This site on zebrafish TBCC domain-containing protein 1 (tbccd1) poses a problem of mixed chemistry. Its strands expose aromatic and aliphatic side chains among polar and charged groups, so a binder must cover the nonpolar surface while replacing the hydrogen bonds of the water it displaces. The binder here is an antibody Fv. All structures and binding outcomes come from computation, not experiment.

Target: PPGSRLVLMSQVCKQTLAKDSEKLNDVNIKLHRCSEAFIYLLSPLWSVTLDKCRNSTLVLGPVRTSVHIQSCENVRVVCVAGRLTIGGSFNCTIHSLTPTRPLLLPGNASLTLGPFHTQYPTLEDHMASAGLAVVPNLWNQPLLFGV

Starting Fv: VH: QVQLVQSGAEVKKPGASVKVSCKASGYTFTSYAMNWMRQAPGQGLEWMGWIIPILGIATYADKFQGRVTFTLDTSISTAYMELSRLRSDDTAVYYCARDYGLTWEFDYWGQGTLVTVSS VL: DVVMTQSPLSLPVTLGQPASISCRSSQSLVHSDGNTYLHWYLQKPGQSPQLLIYKVSNRDSGVPDRFSGSGSGTDFTLKISRVEAEDVGVYYCMQGTYYPYTFGQGTKLEIK

Computed backbone of the complex, before any changes:
């Protein structure tokens, strides 16, 4: 069933990981302690958590529920997501399309938010699969909590 | 049909800069990474780095950090490599190559651009 | 950096005879995804490199079946069952598992 599986990608270091397989459809992804990595997960996903990643670039297919970025440093993320939450992160750049206000938790510094700017052949189909095909983009309207 | 066509040969003096172009056709330019390699005369191949069109992000091998810049013009499907503060040991043929599916399988290469640096 | 070491560096071969090229990496090339990103390229005289074999043993489109690749971990081999005149050039192994990506020194194949 959708959202019932978790895939953990831990300590991916100095590697490029590219997946566009239907086997990742509606999967929860956790990226943990990845460093100097380039990670492309070009499938419609259920949720994504980035935890303690550094010096890395992530390009995600549309994420139905949420992208949560915590305790990351020097990370660039490109995503379409239902919700976006960022906490405890330093010198990160997030380019997003999200119909909810990005939630900024305590502990962030030197964050750059920008609009989603990406293309790949199946993107529109993936956005439809994630329920994000025709939604407003609120990337520039973050909500600060506890700051 | 996938093609990568590079700009012509260049002769430069030490301290100058060179900018090599790589025009792509026959595929969706923004869906693939563009890699740059070089080959000194009589020597093997050396990877210089890559650029991701989606983000405009370039990654450079440490040896070239600070001297090389990769850029793109997506409106004309063209990638550029600029190398500054040229030295005589930068004399080489410079190649662009497409990265299929971001798996480092360089399936199409440009014809090469000879850059000669002489005093 | 992962060091890729080829042997021999020069390979004179009689037309129609087999040839074998060895490539060894300084560390395992098995990626976290389970794949081994070891590739072989041929650079014919005066030409740019062309992909022959990807991921150890898969022939690229249009590559004759006389070319085969094998190996695992740190030790890899490219074989040509019957060398033809068009096979002359420099063969490179290359690893794409670990940044920065690196090539072997090249093996120059010549007809005796």
């Amino acid at each position: 069933p959708p959202g019932s599986r978790l895939v953990l990608m831990s300590q991916v270091c100095k590697q490029t990981l590219a997946k566009d397989s239907e086997k990742l459809n509606d999967v929860n992804i956790k990226l943990h302690r990845c460093s100097e990595a380039f990670i492309y997960l070009l499938s419609p996903l259920w949720s994504v958590t980035l935890d303690k990643c550094r010096n890395s670039t992530l390009v995600l297919g549309p994420v139905r529920t949420s992208v949560h970025i915590q305790s990351c440093e020097n990370v660039r993320v490109v995503c379409v997501a239902g919700r976006l939450t960022i906490g405890g992160s330093f010198n990160c750049t997030i380019h997003s399309l999200t119909p909810t206000r990005p939630l900024l938790l305590p502990g962030n510094a030197s964050l750059t938010l920008g609009p989603f700017h990406t293309q790949y052949p199946t993107l529109e189909d993936h956005m439809a699969s994630a329920g994000l095909a025709v939604v407003p983009n609120l990337w520039n309207q973050p909500l600060l909590f506890g700051v | 049909q996938v093609q990568l066509v590079q700009s012509g040969a260049e002769v430069k003096k030490p301290g100058a800069s060179v900018k090599v172009s790589c025009k792509a056709s026959g595929y969706t330019f923004t869906s693939y990474a563009m890699n740059w390699m070089r080959q000194a005369p009589g020597q093997g191949l050396e990877w210089m780095g890559w650029i991701i069109p989606i983000l405009g992000i370039a990654t450079y091998a440490d040896k070239f950090q600070g001297r090389v810049t990769f850029t793109l013009d997506t409106s004309i499907s063209t990638a550029y490599m600029e190398l500054s503060r040229l030295r005589s040991d930068d004399t080489a043929v410079y190649y662009c190559a497409r990265d299929y599916g971001l798996t480092w399988e360089f399936d199409y290469w440009g014809q090469g651009t000879l850059v000669t640096v002489s005093s | 950096d992962v060091v890729m070491t080829q042997s021999p560096l020069s390979l004179p071969v009689t037309l129609g005879q087999p040839a074998s090229i060895s490539c060894r990496s300084s560390q395992s090339l098995v990626h976290s995804d389970g794949n081994t990103y070891l590739h072989w390229y041929l650079q014919k005289p005066g030409q740019s490199p062309q992909l022959l074999i990807y991921k150890v043993s898969n022939r690229d489109s249009g590559v004759p079946d006389r070319f085969s690749g094998s190996g695992s971990g740190t030790d890899f081999t490219l074989k040509i069952s019957r060398v033809e005149a068009e096979d002359v050039g420099v063969y490179y192994c290359m690893q794409g598992t670990y940044y920065p990506y690196t090539f072997g020194q090249g093996t120059k194949l010549e007809i005796k």

Binder residues carry H: or L: for the heavy or light chain, and target residues have no prefix. Numbering is sequential along each chain.

## Trial 1: The heavy-chain loops

The changes are H:serine 31 to arginine, H:isoleucine 54 to asparagine and H:leucine 102 to phenylalanine, in CDR-H1, H2 and H3 respectively. The starting Fv has no reliable pose from which to read contacts. Were it to take on all three, the predicted result would be improved binding, and this becomes the parent sequence.

H:Arg31 lies against Pro121, H:Asn54 hydrogen-bonds to the Gln119 backbone, and H:Phe102 covers Ala18 and Tyr40. Packing and polar pairing may both help, but their shares cannot be separated.

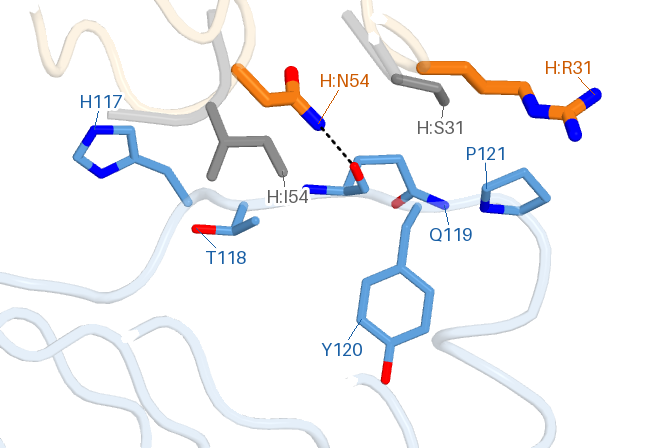
H:isoleucine 54 to asparagine and H:serine 31 to arginine near Gln119 and Pro121, with old side chains gray, new ones orange and target residues blue. Only one of the repeated predictions is pictured each time, with dashes for its possible hydrogen bonds; the description keeps to bonds found in a majority of the models.

## Trial 2: Polarity in CDR-H2

H:isoleucine 52 to asparagine, H:asparagine 54 to isoleucine and H:isoleucine 57 to glutamate replace residues touching Tyr40, Gln119 and Arg76, respectively. Following these changes, modelled binding is about the same, and the parent stays.

H:Asn52 hydrogen-bonds to Tyr40 and H:Glu57 forms a salt bridge with Arg76, while H:Ile54 trades a backbone hydrogen bond for contact with Thr118. Gains and losses may cancel.

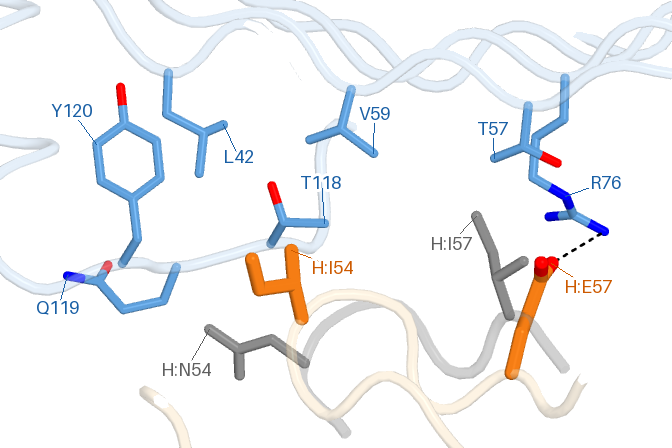
H:asparagine 54 to isoleucine and H:isoleucine 57 to glutamate, with Arg76, Thr118 and Gln119.

## Trial 3: H:55 and H:57

H:leucine 55 to phenylalanine accompanies H:isoleucine 57 to threonine. The leucine meets Val59, Val78 and Thr118, and the isoleucine meets Arg76. Applied to the parent sequence, the pair is predicted to be roughly neutral and is not kept.

The ring reaches Tyr40 but leaves Val78, perhaps an even exchange, and H:Thr57 remains against Arg76.

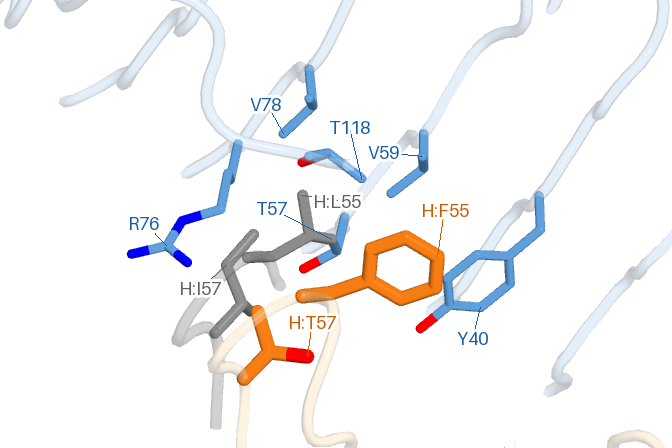
H:leucine 55 to phenylalanine and H:isoleucine 57 to threonine, with Tyr40, Val59 and Arg76.

## Trial 4: H:57 and H:59

H:isoleucine 57 to threonine now joins H:threonine 59 to lysine, at positions touching Arg76 and Phe38. Looking at this pair, the computed verdict is favorable, and both carry forward.

H:Thr57 now hydrogen-bonds to Tyr40, H:Lys59 rests on Phe38, and L:Tyr99 gains a hydrogen bond to Thr16. The threonine's behavior seems to depend on its neighbors.

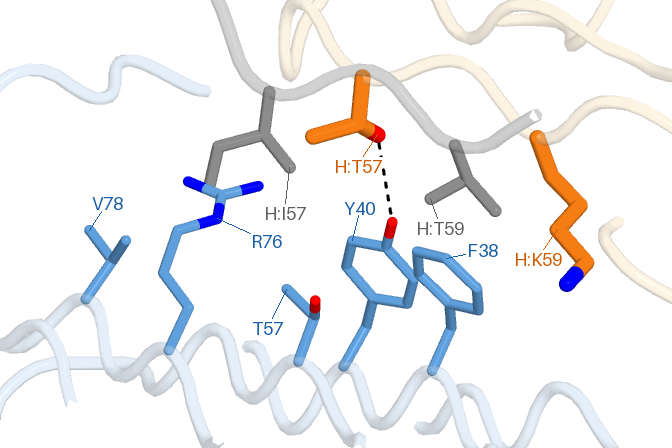
H:isoleucine 57 to threonine and H:threonine 59 to lysine, with Phe38, Tyr40 and Arg76.

## Trial 5: H:57 and L:31

H:threonine 57 to tryptophan comes with L:histidine 31 to valine. The threonine bonds to Tyr40, while the CDR-L1 histidine contacts Gln15 and Leu17 and hydrogen-bonds to the Thr16 backbone. Were the binder to adopt both, a large loss of binding would be expected, so neither is kept.

No dependable pose remains. Lost hydrogen bonds or the indole's bulk could be responsible.

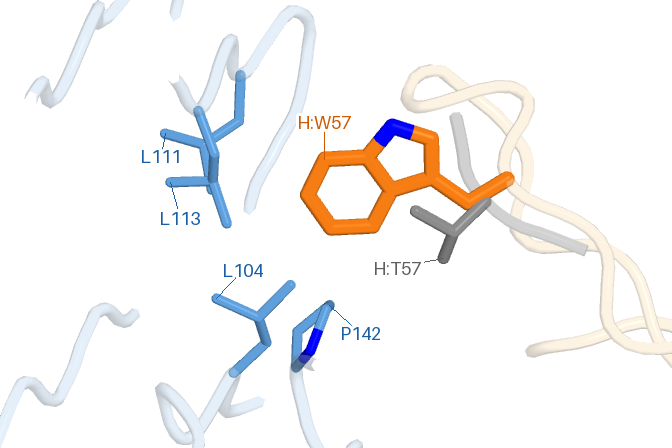
H:threonine 57 to tryptophan, with the old binder overlaid on the new pose near Leu104, Leu111, Leu113 and Pro142.

## Trial 6: H:54 alone

H:asparagine 54 to isoleucine replaces a residue that now only grazes Gln119 and Pro121. Following this change, the complex shows impaired binding in the model, and the parent stands.

The pose becomes uncertain, which such faint original contacts do not explain.

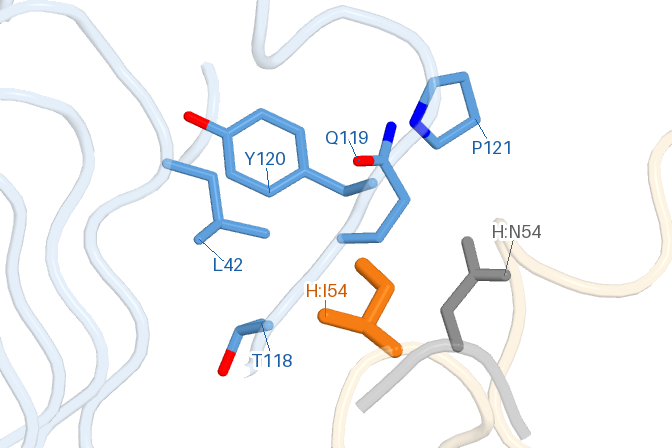
H:asparagine 54 to isoleucine, with Gln119, Tyr120 and Pro121.

## Trial 7: H:54, H:55 and H:58

H:asparagine 54 to isoleucine returns with H:leucine 55 to phenylalanine and H:alanine 58 to glutamate. The asparagine skims the target, the leucine touches Tyr40 and Thr118, and the alanine has no lasting partner. Applied to the parent sequence, the set is computed to be about neutral and is dropped.

H:Ile54 lies along Gln119 to Pro121, H:Phe55 adds Leu42, Val59 and Tyr120, and H:Glu58 brushes Phe38. Broader packing may offset the loss of asparagine.

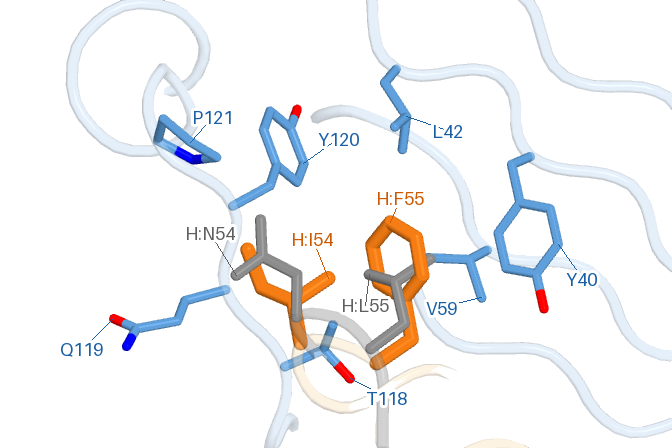
H:leucine 55 to phenylalanine and H:asparagine 54 to isoleucine, with Tyr40, Leu42 and Tyr120.

## Trial 8: H:54 and H:55

H:asparagine 54 to isoleucine and H:leucine 55 to phenylalanine start from the same contacts, with H:Ala58 retained. For this pair, the predicted verdict is probably unfavorable, and the parent remains.

H:Phe55 reaches only the leucine's partners, and L:Ser32 loses a hydrogen bond to Gln15. The previous trial's glutamate may have helped seat the loop.

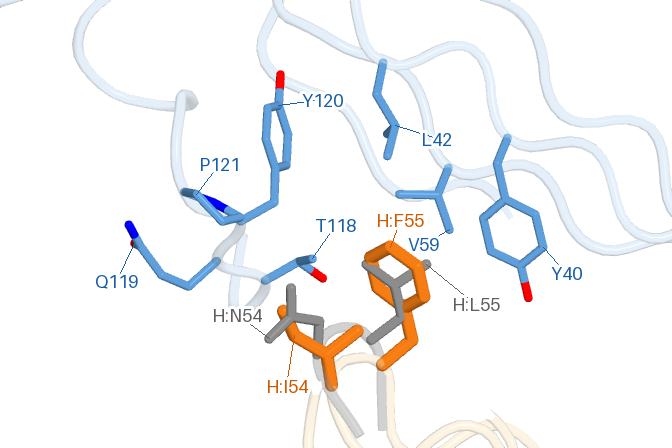
H:leucine 55 to phenylalanine and H:asparagine 54 to isoleucine, with Tyr40, Thr118 and Pro121.

## Trial 9: H:55 alone

H:leucine 55 to phenylalanine alters only the residue against Tyr40 and Thr118. Were the binder to take it on, predicted binding would improve, and the change is kept.

The ring retains both partners and adds Leu42, Val59 and Tyr120. It probably fills this largely nonpolar patch better, although trials 3, 7 and 8 suggest that its surroundings can mask the benefit.

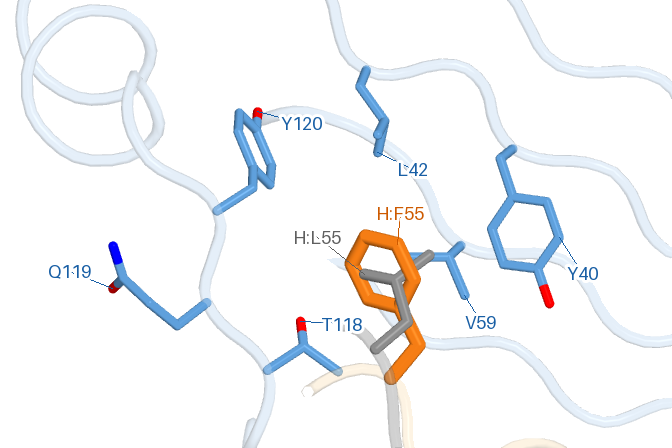
H:leucine 55 to phenylalanine, with Tyr40, Leu42, Val59 and Tyr120.

## Trial 10: Across both chains

CDR-H2 receives H:isoleucine 52 to serine, H:asparagine 54 to tyrosine and H:alanine 58 to glutamate. The isoleucine contacts Tyr40, the asparagine grazes Thr118 and Gln119, and the alanine grazes Phe38. H:threonine 103 to lysine and L:asparagine 35 to lysine alter residues without stable contacts. Following all five changes, modelled binding improves slightly, giving a new parent sequence.

H:Tyr54 settles against Tyr120 and Pro121, H:Glu58 skims Phe38, and the serine and lysines find no steady partner. Aromatic rings pack well against proline, a plausible but unisolated contribution.

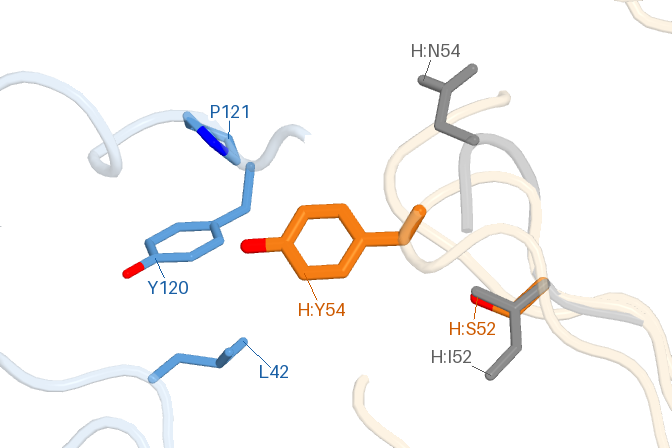
H:asparagine 54 to tyrosine and H:isoleucine 52 to serine, with the old binder overlaid on the new pose near Leu42, Tyr120 and Pro121.

## Trial 11: H:33 and H:54

H:alanine 33 to tyrosine enlarges a CDR-H1 residue lacking regular contact, while H:tyrosine 54 to isoleucine replaces the ring on Tyr120 and Pro121. Applied to the parent sequence, they are predicted to disfavor binding and are discarded.

H:Tyr33 hydrogen-bonds to Tyr40, but H:Ile54 scarcely reaches Gln119, H:Phe55 loses Leu42 and H:Phe102 shifts off Thr16. The added bulk may disturb neighboring packing.

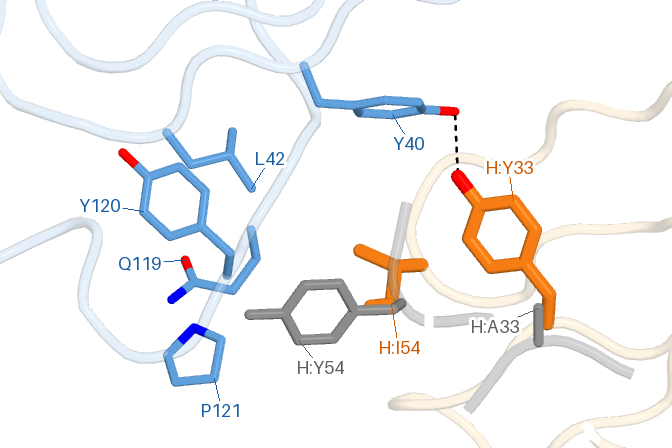
H:tyrosine 54 to isoleucine and H:alanine 33 to tyrosine, with Tyr40, Tyr120 and Pro121.

## Trial 12: H:33, H:54 and H:103

H:tyrosine 54 to isoleucine recurs with H:alanine 33 to valine and H:lysine 103 to arginine. Only the tyrosine has steady partners, Tyr120 and Pro121. Looking at these changes, the computed verdict is about neutral, and the parent stays.

H:Ile54 makes glancing contacts, and the others remain free. The ring at H:54 appears dispensable here, casting suspicion on H:Tyr33 in trial 11.

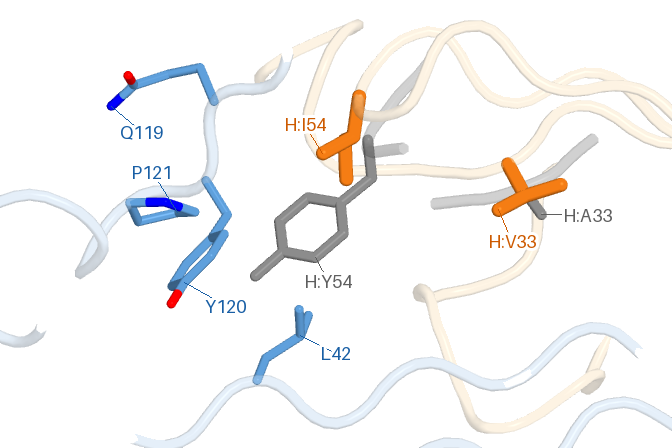
H:tyrosine 54 to isoleucine and H:alanine 33 to valine, with Gln119, Tyr120 and Pro121.

## Trial 13: An alanine and two glycines

H:alanine 33 to valine, H:glycine 56 to aspartate and H:glycine 101 to lysine all replace residues without persistent target contacts. Were the binder to adopt them, better binding would be expected, and all carry forward.

H:Asp56 engages Arg76 through a salt bridge and a backbone hydrogen bond, H:Lys101 pairs with Asp20, and H:Val33 stays unengaged. Charge complementarity may contribute, as may stiffer loops after glycine replacement.

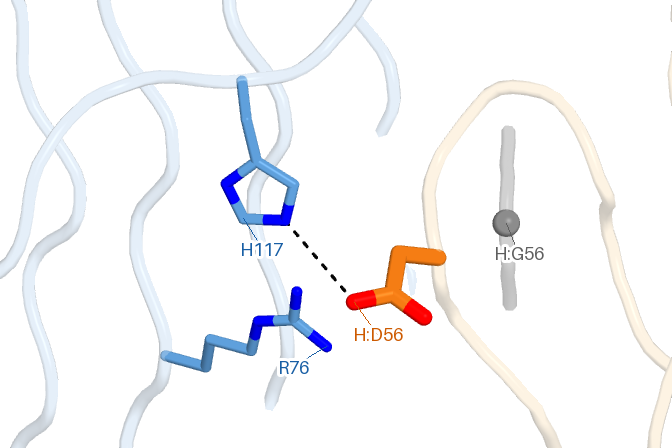
H:glycine 56 to aspartate, with Arg76 and His117.

## Trial 14: H:54, H:56 and H:101

H:tyrosine 54 to isoleucine, H:aspartate 56 to glycine and H:lysine 101 to serine replace the ring on Tyr120 and Pro121 and the partners of Arg76 and Asp20. Following these changes, predicted binding is essentially unchanged, and the parent is retained.

Both salt bridges vanish and H:Ile54 hardly touches the target, so contacts do not explain the result. Possibly the ion pairs barely repay their cost in desolvation.

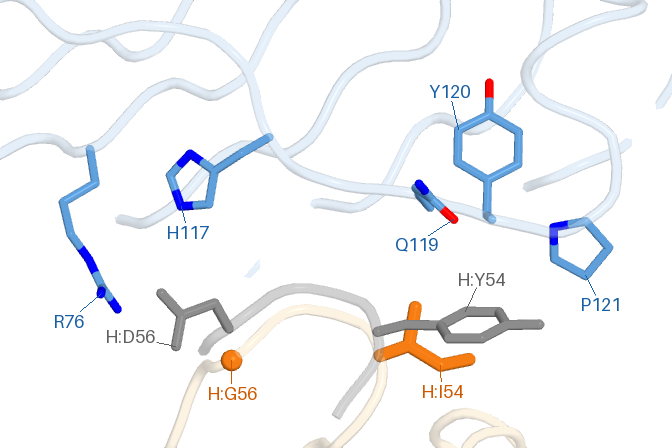
H:tyrosine 54 to isoleucine and H:aspartate 56 to glycine, with Arg76, Tyr120 and Pro121.

## Trial 15: H:102 and L:31

H:phenylalanine 102 to asparagine accompanies L:histidine 31 to methionine. The phenylalanine covers Thr16, Ala18 and Tyr40, and the histidine engages Gln15 to Leu17. Applied to the parent sequence, the pair strongly disfavors computed binding and is rejected.

The Fv can no longer be placed reliably. Lost aromatic packing, the missing histidine hydrogen bond, or both could account for this.

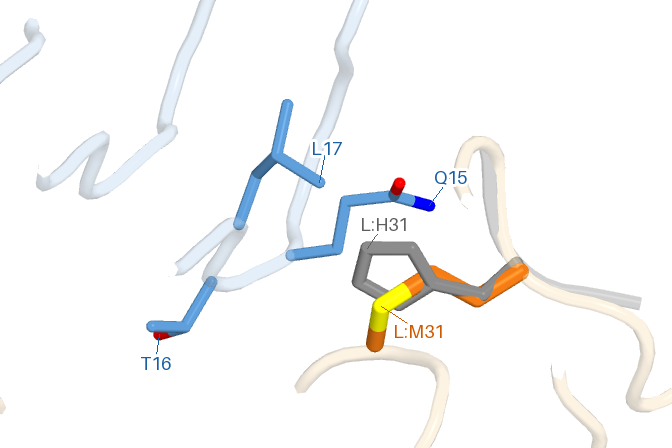
L:histidine 31 to methionine, with Gln15, Thr16 and Leu17.

## Trial 16: H:31 and H:56

H:arginine 31 to tyrosine and H:aspartate 56 to tryptophan replace the partners of Pro121 and Arg76. For these changes, the predicted verdict is unfavorable, and neither is kept.

H:Tyr31 still meets Pro121, while H:Trp56 leaves Arg76 for His117 and Thr118, and H:Phe55 loses Tyr120. Since trial 14 tolerates losing the salt bridge, tryptophan's bulk or arginine's removal seems a likelier cause.

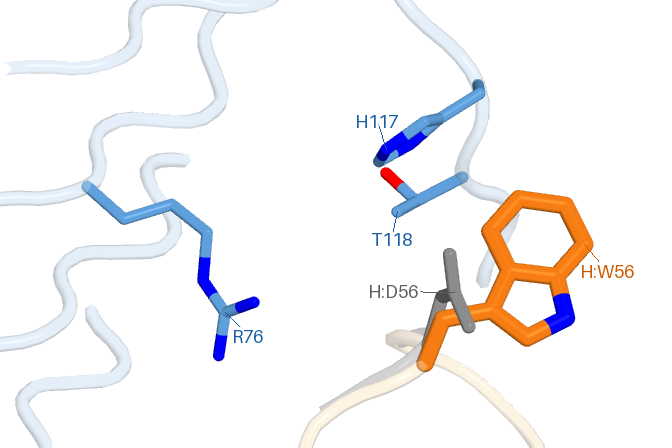
H:aspartate 56 to tryptophan, with Arg76, His117 and Thr118.

## What the site asks of a binder

The best design comes from trial 13 and carries the changes of trials 1, 4, 9 and 10, with tyrosine succeeding asparagine at H:54. It is predicted to bind far better than the starting Fv, with moderate confidence in its interface.

Final Fv: VH: QVQLVQSGAEVKKPGASVKVSCKASGYTFTRYVMNWMRQAPGQGLEWMGWISPYFDTEKYADKFQGRVTFTLDTSISTAYMELSRLRSDDTAVYYCARDYKFKWEFDYWGQGTLVTVSS VL: DVVMTQSPLSLPVTLGQPASISCRSSQSLVHSDGKTYLHWYLQKPGQSPQLLIYKVSNRDSGVPDRFSGSGSGTDFTLKISRVEAEDVGVYYCMQGTYYPYTFGQGTKLEIK

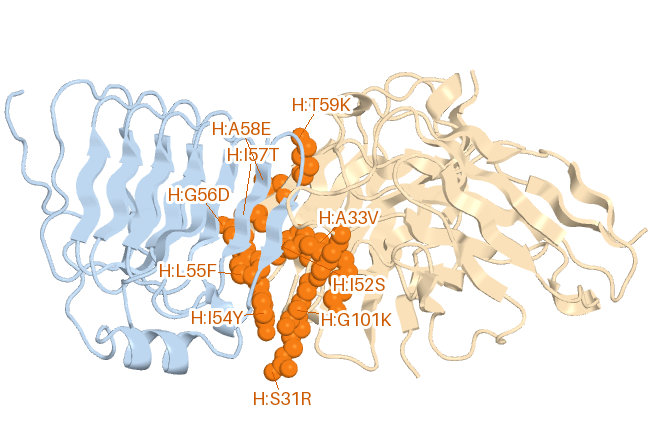
The final complex, with the target pale blue, the binder pale orange and side chains that differ from the start as orange spheres.

The predictions favor an aromatic center around Tyr40, formed by H:Phe55 and H:Phe102 with a small hydrogen-bonding partner in H:Thr57. Only H:Phe55 has its benefit isolated. H:Trp50 and H:Lys59 cover Phe38, while L:His31, L:Ser32, L:Thr97 and L:Tyr99 supply hydrogen bonds along Lys14 to Thr16. At the edges, H:Tyr54, H:Asp56 and H:Lys101 suit their partners but appear replaceable.

The models argue against large aromatics at H:33, H:56 and H:57, and against replacing L:His31 or H:Phe102, though each warning rests on paired changes. Overall, they favor keeping the central packing and light-chain hydrogen bonds intact over adding contacts that disturb them.